The target is a metallopeptidase from unclassified Caudoviricetes, possibly a single domain of it.

Target sequence: MLELKTTIQVKIHNNTYNVHLVDEHSKYLIMDDGETHCGITNFVTKNIYIRNDLNDDSLKYTLYHEITHAYIESYGLLQVDWDDEIVADFVANYMIDIFKTIDEITSKLRKVVVNYETNKKKNNKHNF

Starting binder: MEEEEELSEEVLERFQEEFKEIFKKYKKKFKKKNKIEVLVQLLIEGEELEEKLLEEEEEKKEKK

The predicted pose of the binder on its target:
Amino acid sequence: MLELKTTIQVKIHNNTYNVHLVDEHSKYLIMDDGETHCGITNFVTKNIYIRNDLNDDSLKYTLYHEITHAYIESYGLLQVDWDDEIVADFVANYMIDIFKTIDEITSKLRKVVVNYETNKKKNNKHNF
Amino acid sequence: MEEEEELSEEVLERFQEEFKEIFKKYKKKFKKKNKIEVLVQLLIEGEELEEKLLEEEEEKKEKK
Repeated sequence: MLELKTTIQVKIHNNTYNVHLVDEHSKYLIMDDGETHCGITNFVTKNIYIRNDLNDDSLKYTLYHEITHAYIESYGLLQVDWDDEIVADFVANYMIDIFKTIDEITSKLRKVVVNYETNKKKNNKHNF
Repeated sequence: MEEEEELSEEVLERFQEEFKEIFKKYKKKFKKKNKIEVLVQLLIEGEELEEKLLEEEEEKKEKK
């Protein structure tokens, strides 16, 4: 029962996070509440785990959710009382960089999926 | 050597103006639980605005 994993590395500030696609039954998706989540960010090990069967909208939302956690931790904002000034500063400093990080992840994921599906179809062009 | 392509000055100025209105929508929501959820929604709307403005800039270049 070999589990196929996809791992993508991204830099967030001075941290390198590994983003893993894992099966929906993976133990890495279970939090302390015993429920399975669509994604989990581990600040200690610098690993982000994302469920591998999400549709495009759910994947986008889940990536933003987990990557935002990673940014908040990496820039030392976990213990800050968030008000609208802190939000404005966060957005001013990091929003464009977050967009680029999400684009990097989704671009790499699309290449993996397209390669598998396109190789099985005769009619489609490859985008390598 | 592919550097990140930055927003043009015109697009950046429009982004800043229009994003200010989006931010006002979310400003009142930050007093609720789930501040991360509100922040994530704000970020996604910002990305959608960026895409819209880049698309409009591309349309202008095509008319020239």

None of these binders was made or tested, so every structure and binding effect here is a prediction.

The first mutant, F15G+F19L, is worth a look because it weakened predicted binding. Both positions lay in the binder's first helix, where F15 had rested against the target's M95 and F19 against its V91 and M95. With one ring removed and the other reduced to leucine, the binder could no longer be placed reliably on the target. Losing cover over this hydrophobic patch was the likely cause, though the two changes could not be separated.

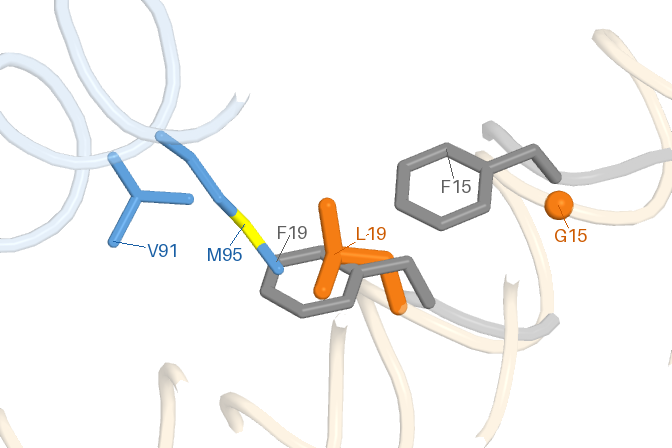
F15G+F19L beside target residues V91 and M95, with old side chains in gray, new ones in orange and the target's residues in blue. Here and below, any dashes link polar atoms that lie close in one sampled model; the discussion ignores those that don't recur across predictions.

F30Y+E48Q went down as probably a worse binder than the starting design. The binder's F30, in the first helix, had touched the target's V87, while E48, in the second, only grazed the target's K60. The mutant had no dependable bound structure to inspect. Tyrosine's hydroxyl may have suited the nonpolar contact poorly, or removing an acid near a lysine may have cost some attraction.

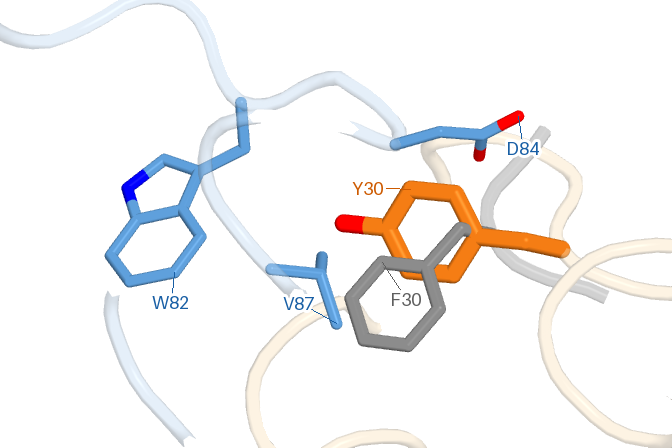
F30Y with the target's W82, D84 and V87.

Introducing F23A lowered predicted binding sharply. The ring of F23 had reached from the first helix onto the target's V87 and A88, and with only a methyl group left, no convincing binding arrangement emerged. Because this change came alone, it was good evidence that the design depended on a large side chain here.

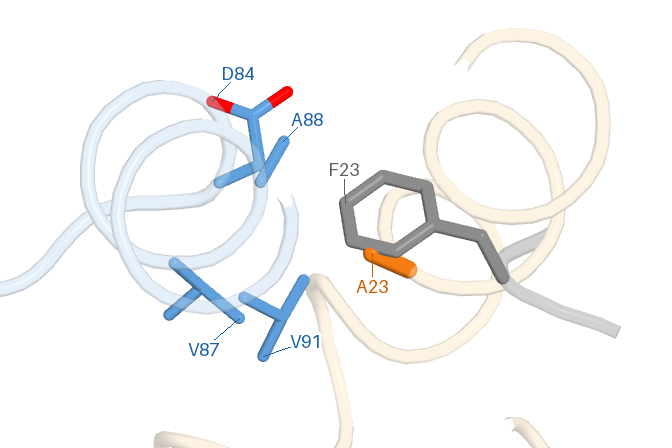
F23A near target residues D84, V87, A88 and V91.

The E47D mutant was predicted to keep about the same affinity as the starting design. In the second helix, E47 had formed a salt bridge with the target's K60 and leaned on its F99. The shorter aspartate kept both contacts and added packing and a hydrogen bond with the target's Y64, while the binder's E51 also paired with K60. However, D47 sat close to the target's negatively charged D103, which may have cancelled those gains. The change was not kept.

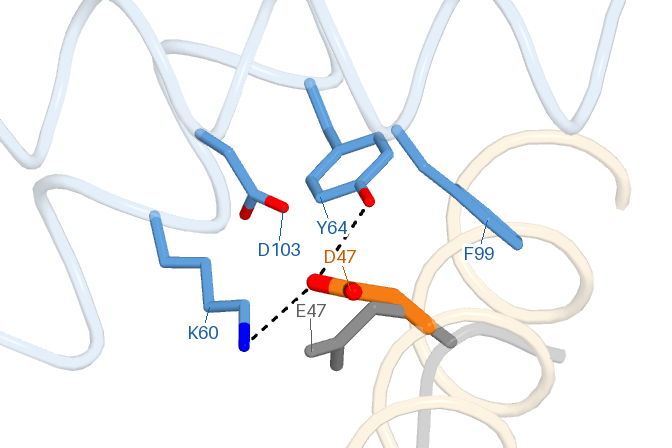
E47D among the target's K60, Y64, F99 and D103.

For E47K, the computed verdict was beneficial. Lysine gave up the salt bridge to the target's K60 and formed one with its D103, while lying against the target's Y64 and F99. Lysine probably suited this spot better than either acid because its long carbon chain could rest on aromatic rings while its positive tip reached the aspartate. This mutant became the best design so far.

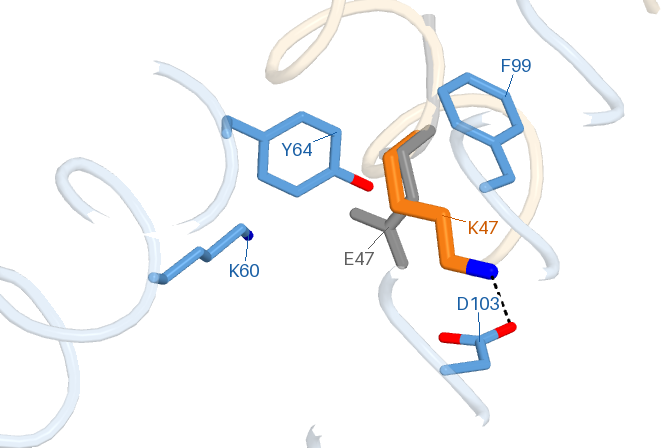
E47K among the target's K60, Y64, F99 and D103.

I36Q+L42R, made on that new background, deserves attention because it badly impaired predicted binding. In the second helix, I36 had sat against the target's H69, and L42 had brushed its V87 and V91. The mutant found no well-defined position on the target. Putting an amide and a charge where two hydrophobic side chains had been plausibly disrupted the packing, but either change could have done most of the damage.

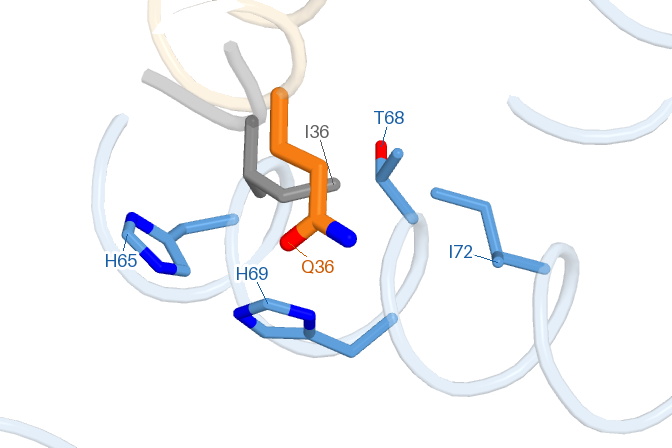
I36Q alongside target residues H65, T68, H69 and I72.

E4F+I36F was marked as probably a better binder. Where isoleucine had met the target's H69, F36 spread across H65, T68, H69 and I72, although the binder's V40 lost its contact with T68. Position 4, in the binder's opening loop, made no lasting contact before or after. That pointed to the broad ring at 36 as the likelier source of the gain, without proving it. Both changes joined E47K in the best design so far.

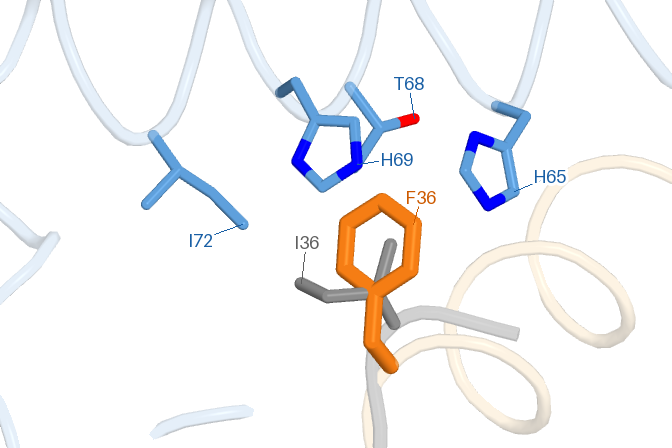
I36F alongside target residues H65, T68, H69 and I72.

Introducing F30V+L43N caused a large drop in predicted binding. L43, in the second helix, had nestled among the target's Y64, T68 and M95, and F30 had covered the target's V87. No trustworthy complex was obtained for the mutant. Asparagine is costly to bury without hydrogen-bond partners, which made it a natural suspect, but the smaller valine at 30 may have contributed too.

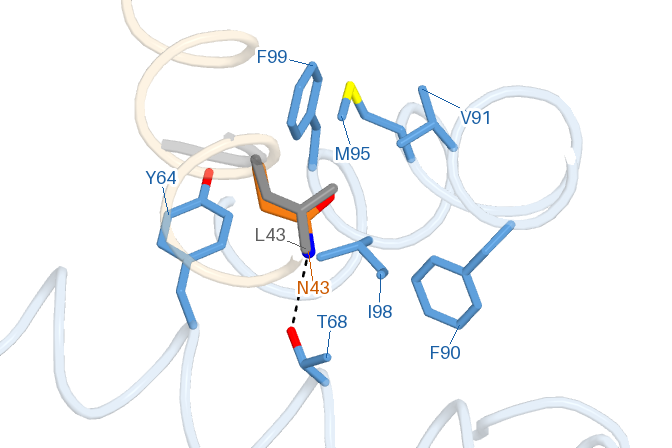
L43N with nearby target residues, including Y64, T68, F90 and M95.

The F36L+I44V mutant lost predicted affinity relative to the best design so far. Leucine at 36 still met the target's H65 and H69 but no longer reached T68 or I72. Further along the second helix, valine at 44 kept the target's Y64 and let go of Y61. The binder's V40 regained the target's T68, and its E51 replaced E48 as the partner of the target's K60. Both new side chains were still hydrophobic, so the loss suggested that size and shape mattered as well.

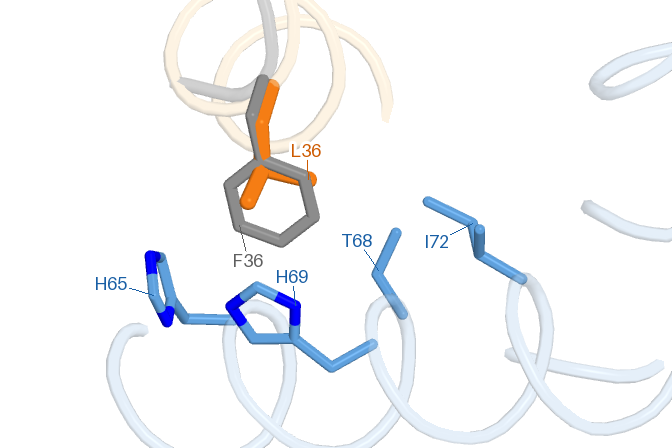
F36L with the target's H65, T68, H69 and I72.

The computed verdict on F36Q+L42I was strongly detrimental. Glutamine at 36 held on to the target's I72 but lost H65, T68 and H69, whereas isoleucine at 42 skimmed the target's V87 and V91 much as leucine had. Elsewhere, the binder's V40 picked up the target's T68, and its E50 slipped off the target's F99. Both mutants carrying Q36 had now fared very poorly, hinting that this site preferred a nonpolar side chain, though each also carried a change at 42.

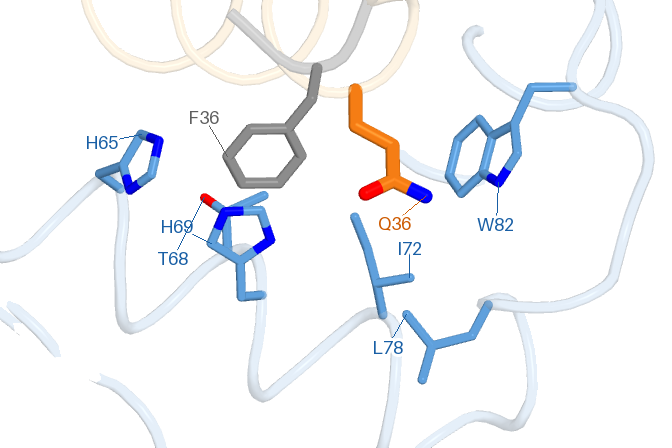
F36Q with target residues H65, T68, H69, I72, L78 and W82.

F19G+K35R merits a look because it reduced modelled binding. Glycine erased the contacts of F19 with the target's V91 and M95. Along the same helix, F23 lost the target's V87, and K27 lost its salt bridge to the target's D84. In the second helix, arginine at 35 preserved lysine's hydrogen bond to the backbone of the target's W82 but stopped packing against that residue. A loosened first helix was a reasonable explanation, since glycine both removes bulk and makes helices less stable, but K35R could not be cleared.

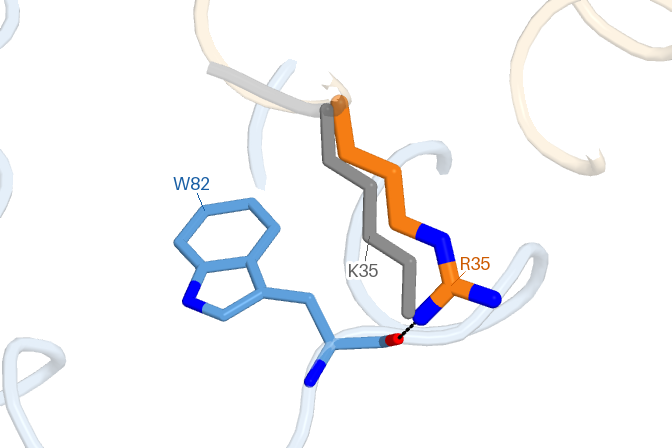
K35R next to the target's W82.

L39Q came out as probably a much worse binder. From the second helix, L39 had fitted among the target's T68, W82 and F90. Glutamine stayed against the aromatic residues but lost T68, and the salt bridge from the binder's E48 to the target's K60 also disappeared. New contacts from the binder's F4, F30 and V40 did not make up the difference. The likely problem was a polar amide in a largely hydrophobic pocket, where it would give up water and get little in return.

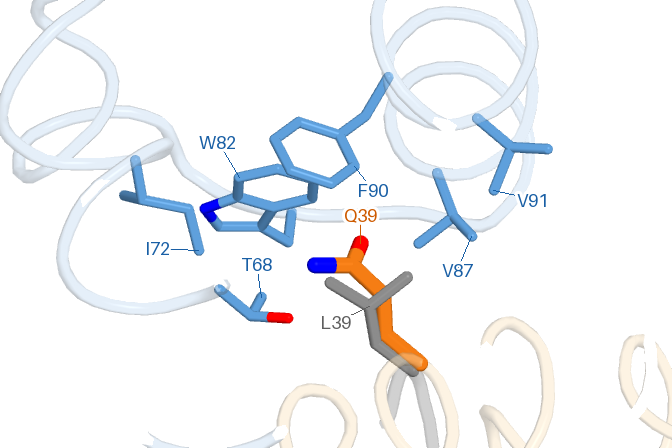
L39Q amid the target's T68, I72, W82, V87, F90 and V91.

Introducing G46A+E51R lowered predicted binding. Both positions were in the second helix and had only marginal contact with the target. G46 had grazed the target's F99, and alanine grazed M95 as well. E51 had been just within reach of the target's K60, while arginine made no consistent contact. The distant salt bridge from the binder's K27 to the target's D84 was also lost. Crowding at 46 or charge repulsion at 51 was possible, but the contacts did not clearly explain the result.

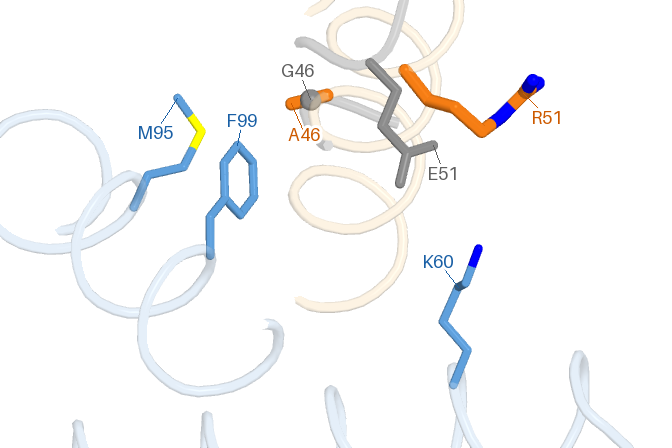
G46A+E51R with target residues K60, M95 and F99.

The K35F+E48S mutant was expected to roughly match the affinity of the best design so far. Phenylalanine at 35 still lay against the target's W82 but lost the hydrogen bond to its backbone, and serine at 48 gave up a salt bridge with the target's K60. The binder's F23 and E37 also lost contacts with the target's V87 and H65, respectively. In exchange, its K32 paired with the target's D81 and its F30 touched the target's D84. The gains and losses may simply have balanced, and neither change was carried forward.

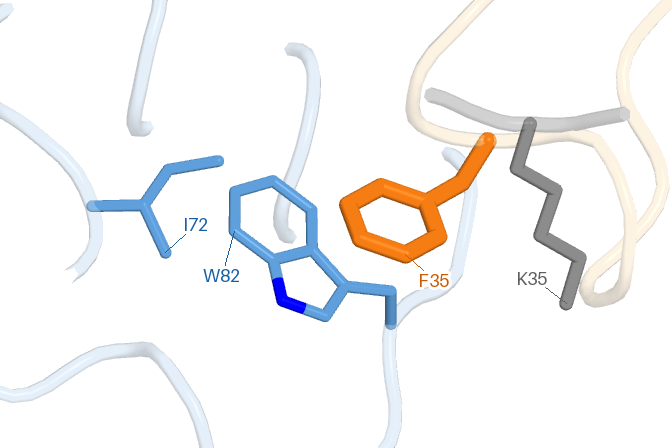
K35F beside the target's I72 and W82.

For L42A+E50N, the predicted verdict was severely detrimental. Alanine lost the light touch of L42 on the target's V87 and V91. Asparagine at 50 removed a negative charge near the target's D103, but hardly reached the target's F99, on which E50 had rested. The binder's F23, F30 and E37 also lost contacts with the target's A88, V87 and H65, respectively. Such scattered losses suggested that L42 might have helped brace the two helices, although it was never changed alone.

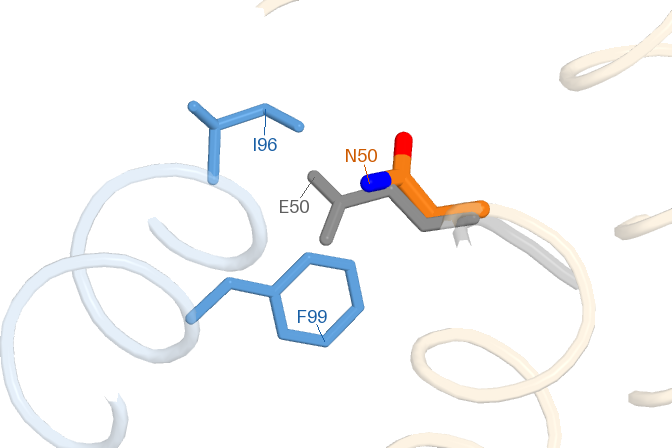
E50N near target residues I96 and F99.

F30A is worth examining because it impaired predicted binding. Alanine no longer reached the target's V87, and although the binder's Y26 took up contact with that valine, the salt bridge between its K27 and the target's D84 was lost. The phenylalanine probably helped seat this end of the first helix, a reading consistent with the earlier mutants carrying tyrosine or valine there.

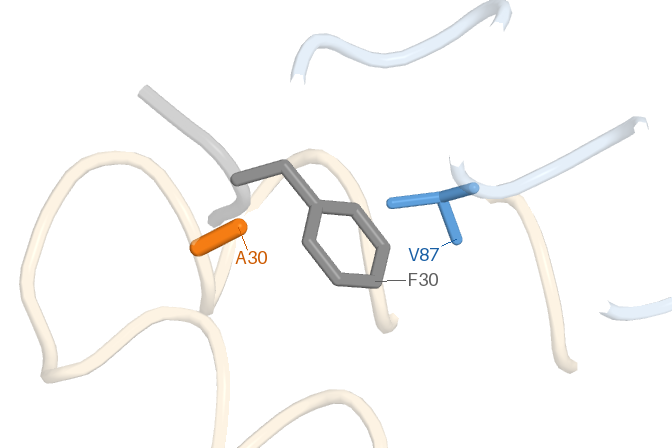
F30A and the target's V87.

E2G+E50Y registered as probably a better binder. Tyrosine at 50 lay across the target's I96 as well as F99, and it removed the acid near the target's D103. Glycine at 2 faintly touched the target's D103, S107 and R110, where glutamate had made no stable contact, and the binder's F4 now settled on the target's I96, F99 and K100. The aromatic ring plausibly supplied packing that asparagine had not, while glycine may have freed the loop to approach. Their shares could not be separated, and both were kept.

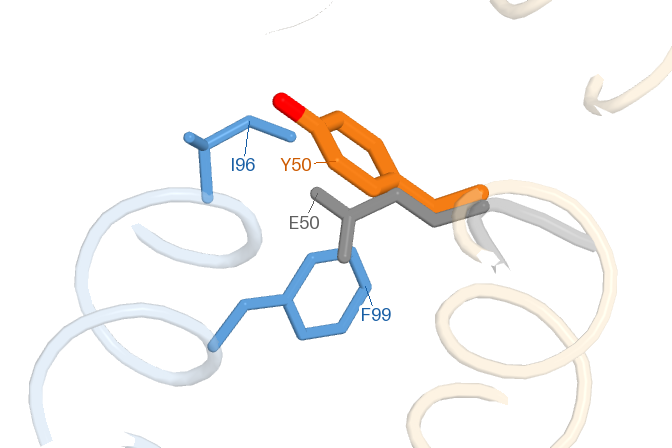
E50Y near target residues I96 and F99.

That mutant was the best design overall. It carried E2G+E4F+I36F+E47K+E50Y and was predicted to bind far better than the starting design, with a confidently modelled interface.

Final binder: MGEFEELSEEVLERFQEEFKEIFKKYKKKFKKKNKFEVLVQLLIEGKELYEKLLEEEEEKKEKK

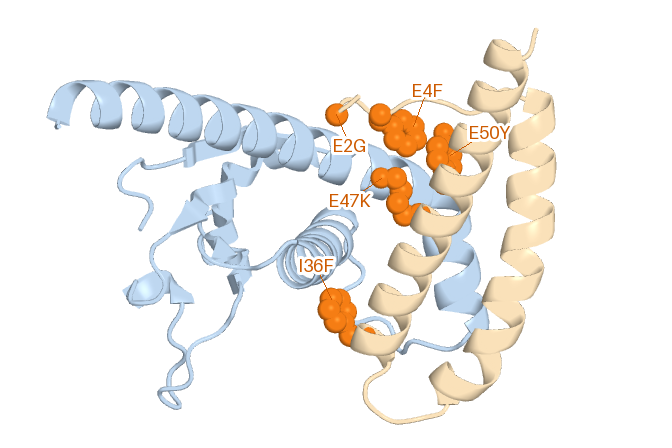
The final complex, with the target in pale blue, the binder in pale orange and the side chains that differ from the start as orange spheres.

For this target, the predictions favored a broad hydrophobic face built from both binder helices. On the first, they favored phenylalanines at 15, 19, 23 and 30, covering the target's V87, A88, V91, M95 and I96, with the most direct evidence at 23 and 30. On the second, they favored a large ring at 36 against the target's H65, T68, H69 and I72, and leucine at 39 against its T68, W82 and F90. The binder's V40, L43 and I44 continued that nonpolar surface around the target's Y61 and Y64.

Near the target's I96, F99 and D103, the preferred design had lysine at 47 to pair with the aspartate, tyrosine at 50, and a loop carrying G2 and F4. Polar links completed the modelled interface: binder K27 to target D84, E6 to K100, E37 to Y61 and H65, and K35 to the backbone of W82. The last of these appeared replaceable.

The predictions argued against trimming the first helix's rings and against a polar side chain at 39. Paired changes also cautioned against polar residues at 36 and 43, smaller ones at 36 and 44, and G46A together with E51R. Even lightly touching residues called for care, since every mutant that replaced the binder's L42 was predicted to bind far worse, though always alongside another change.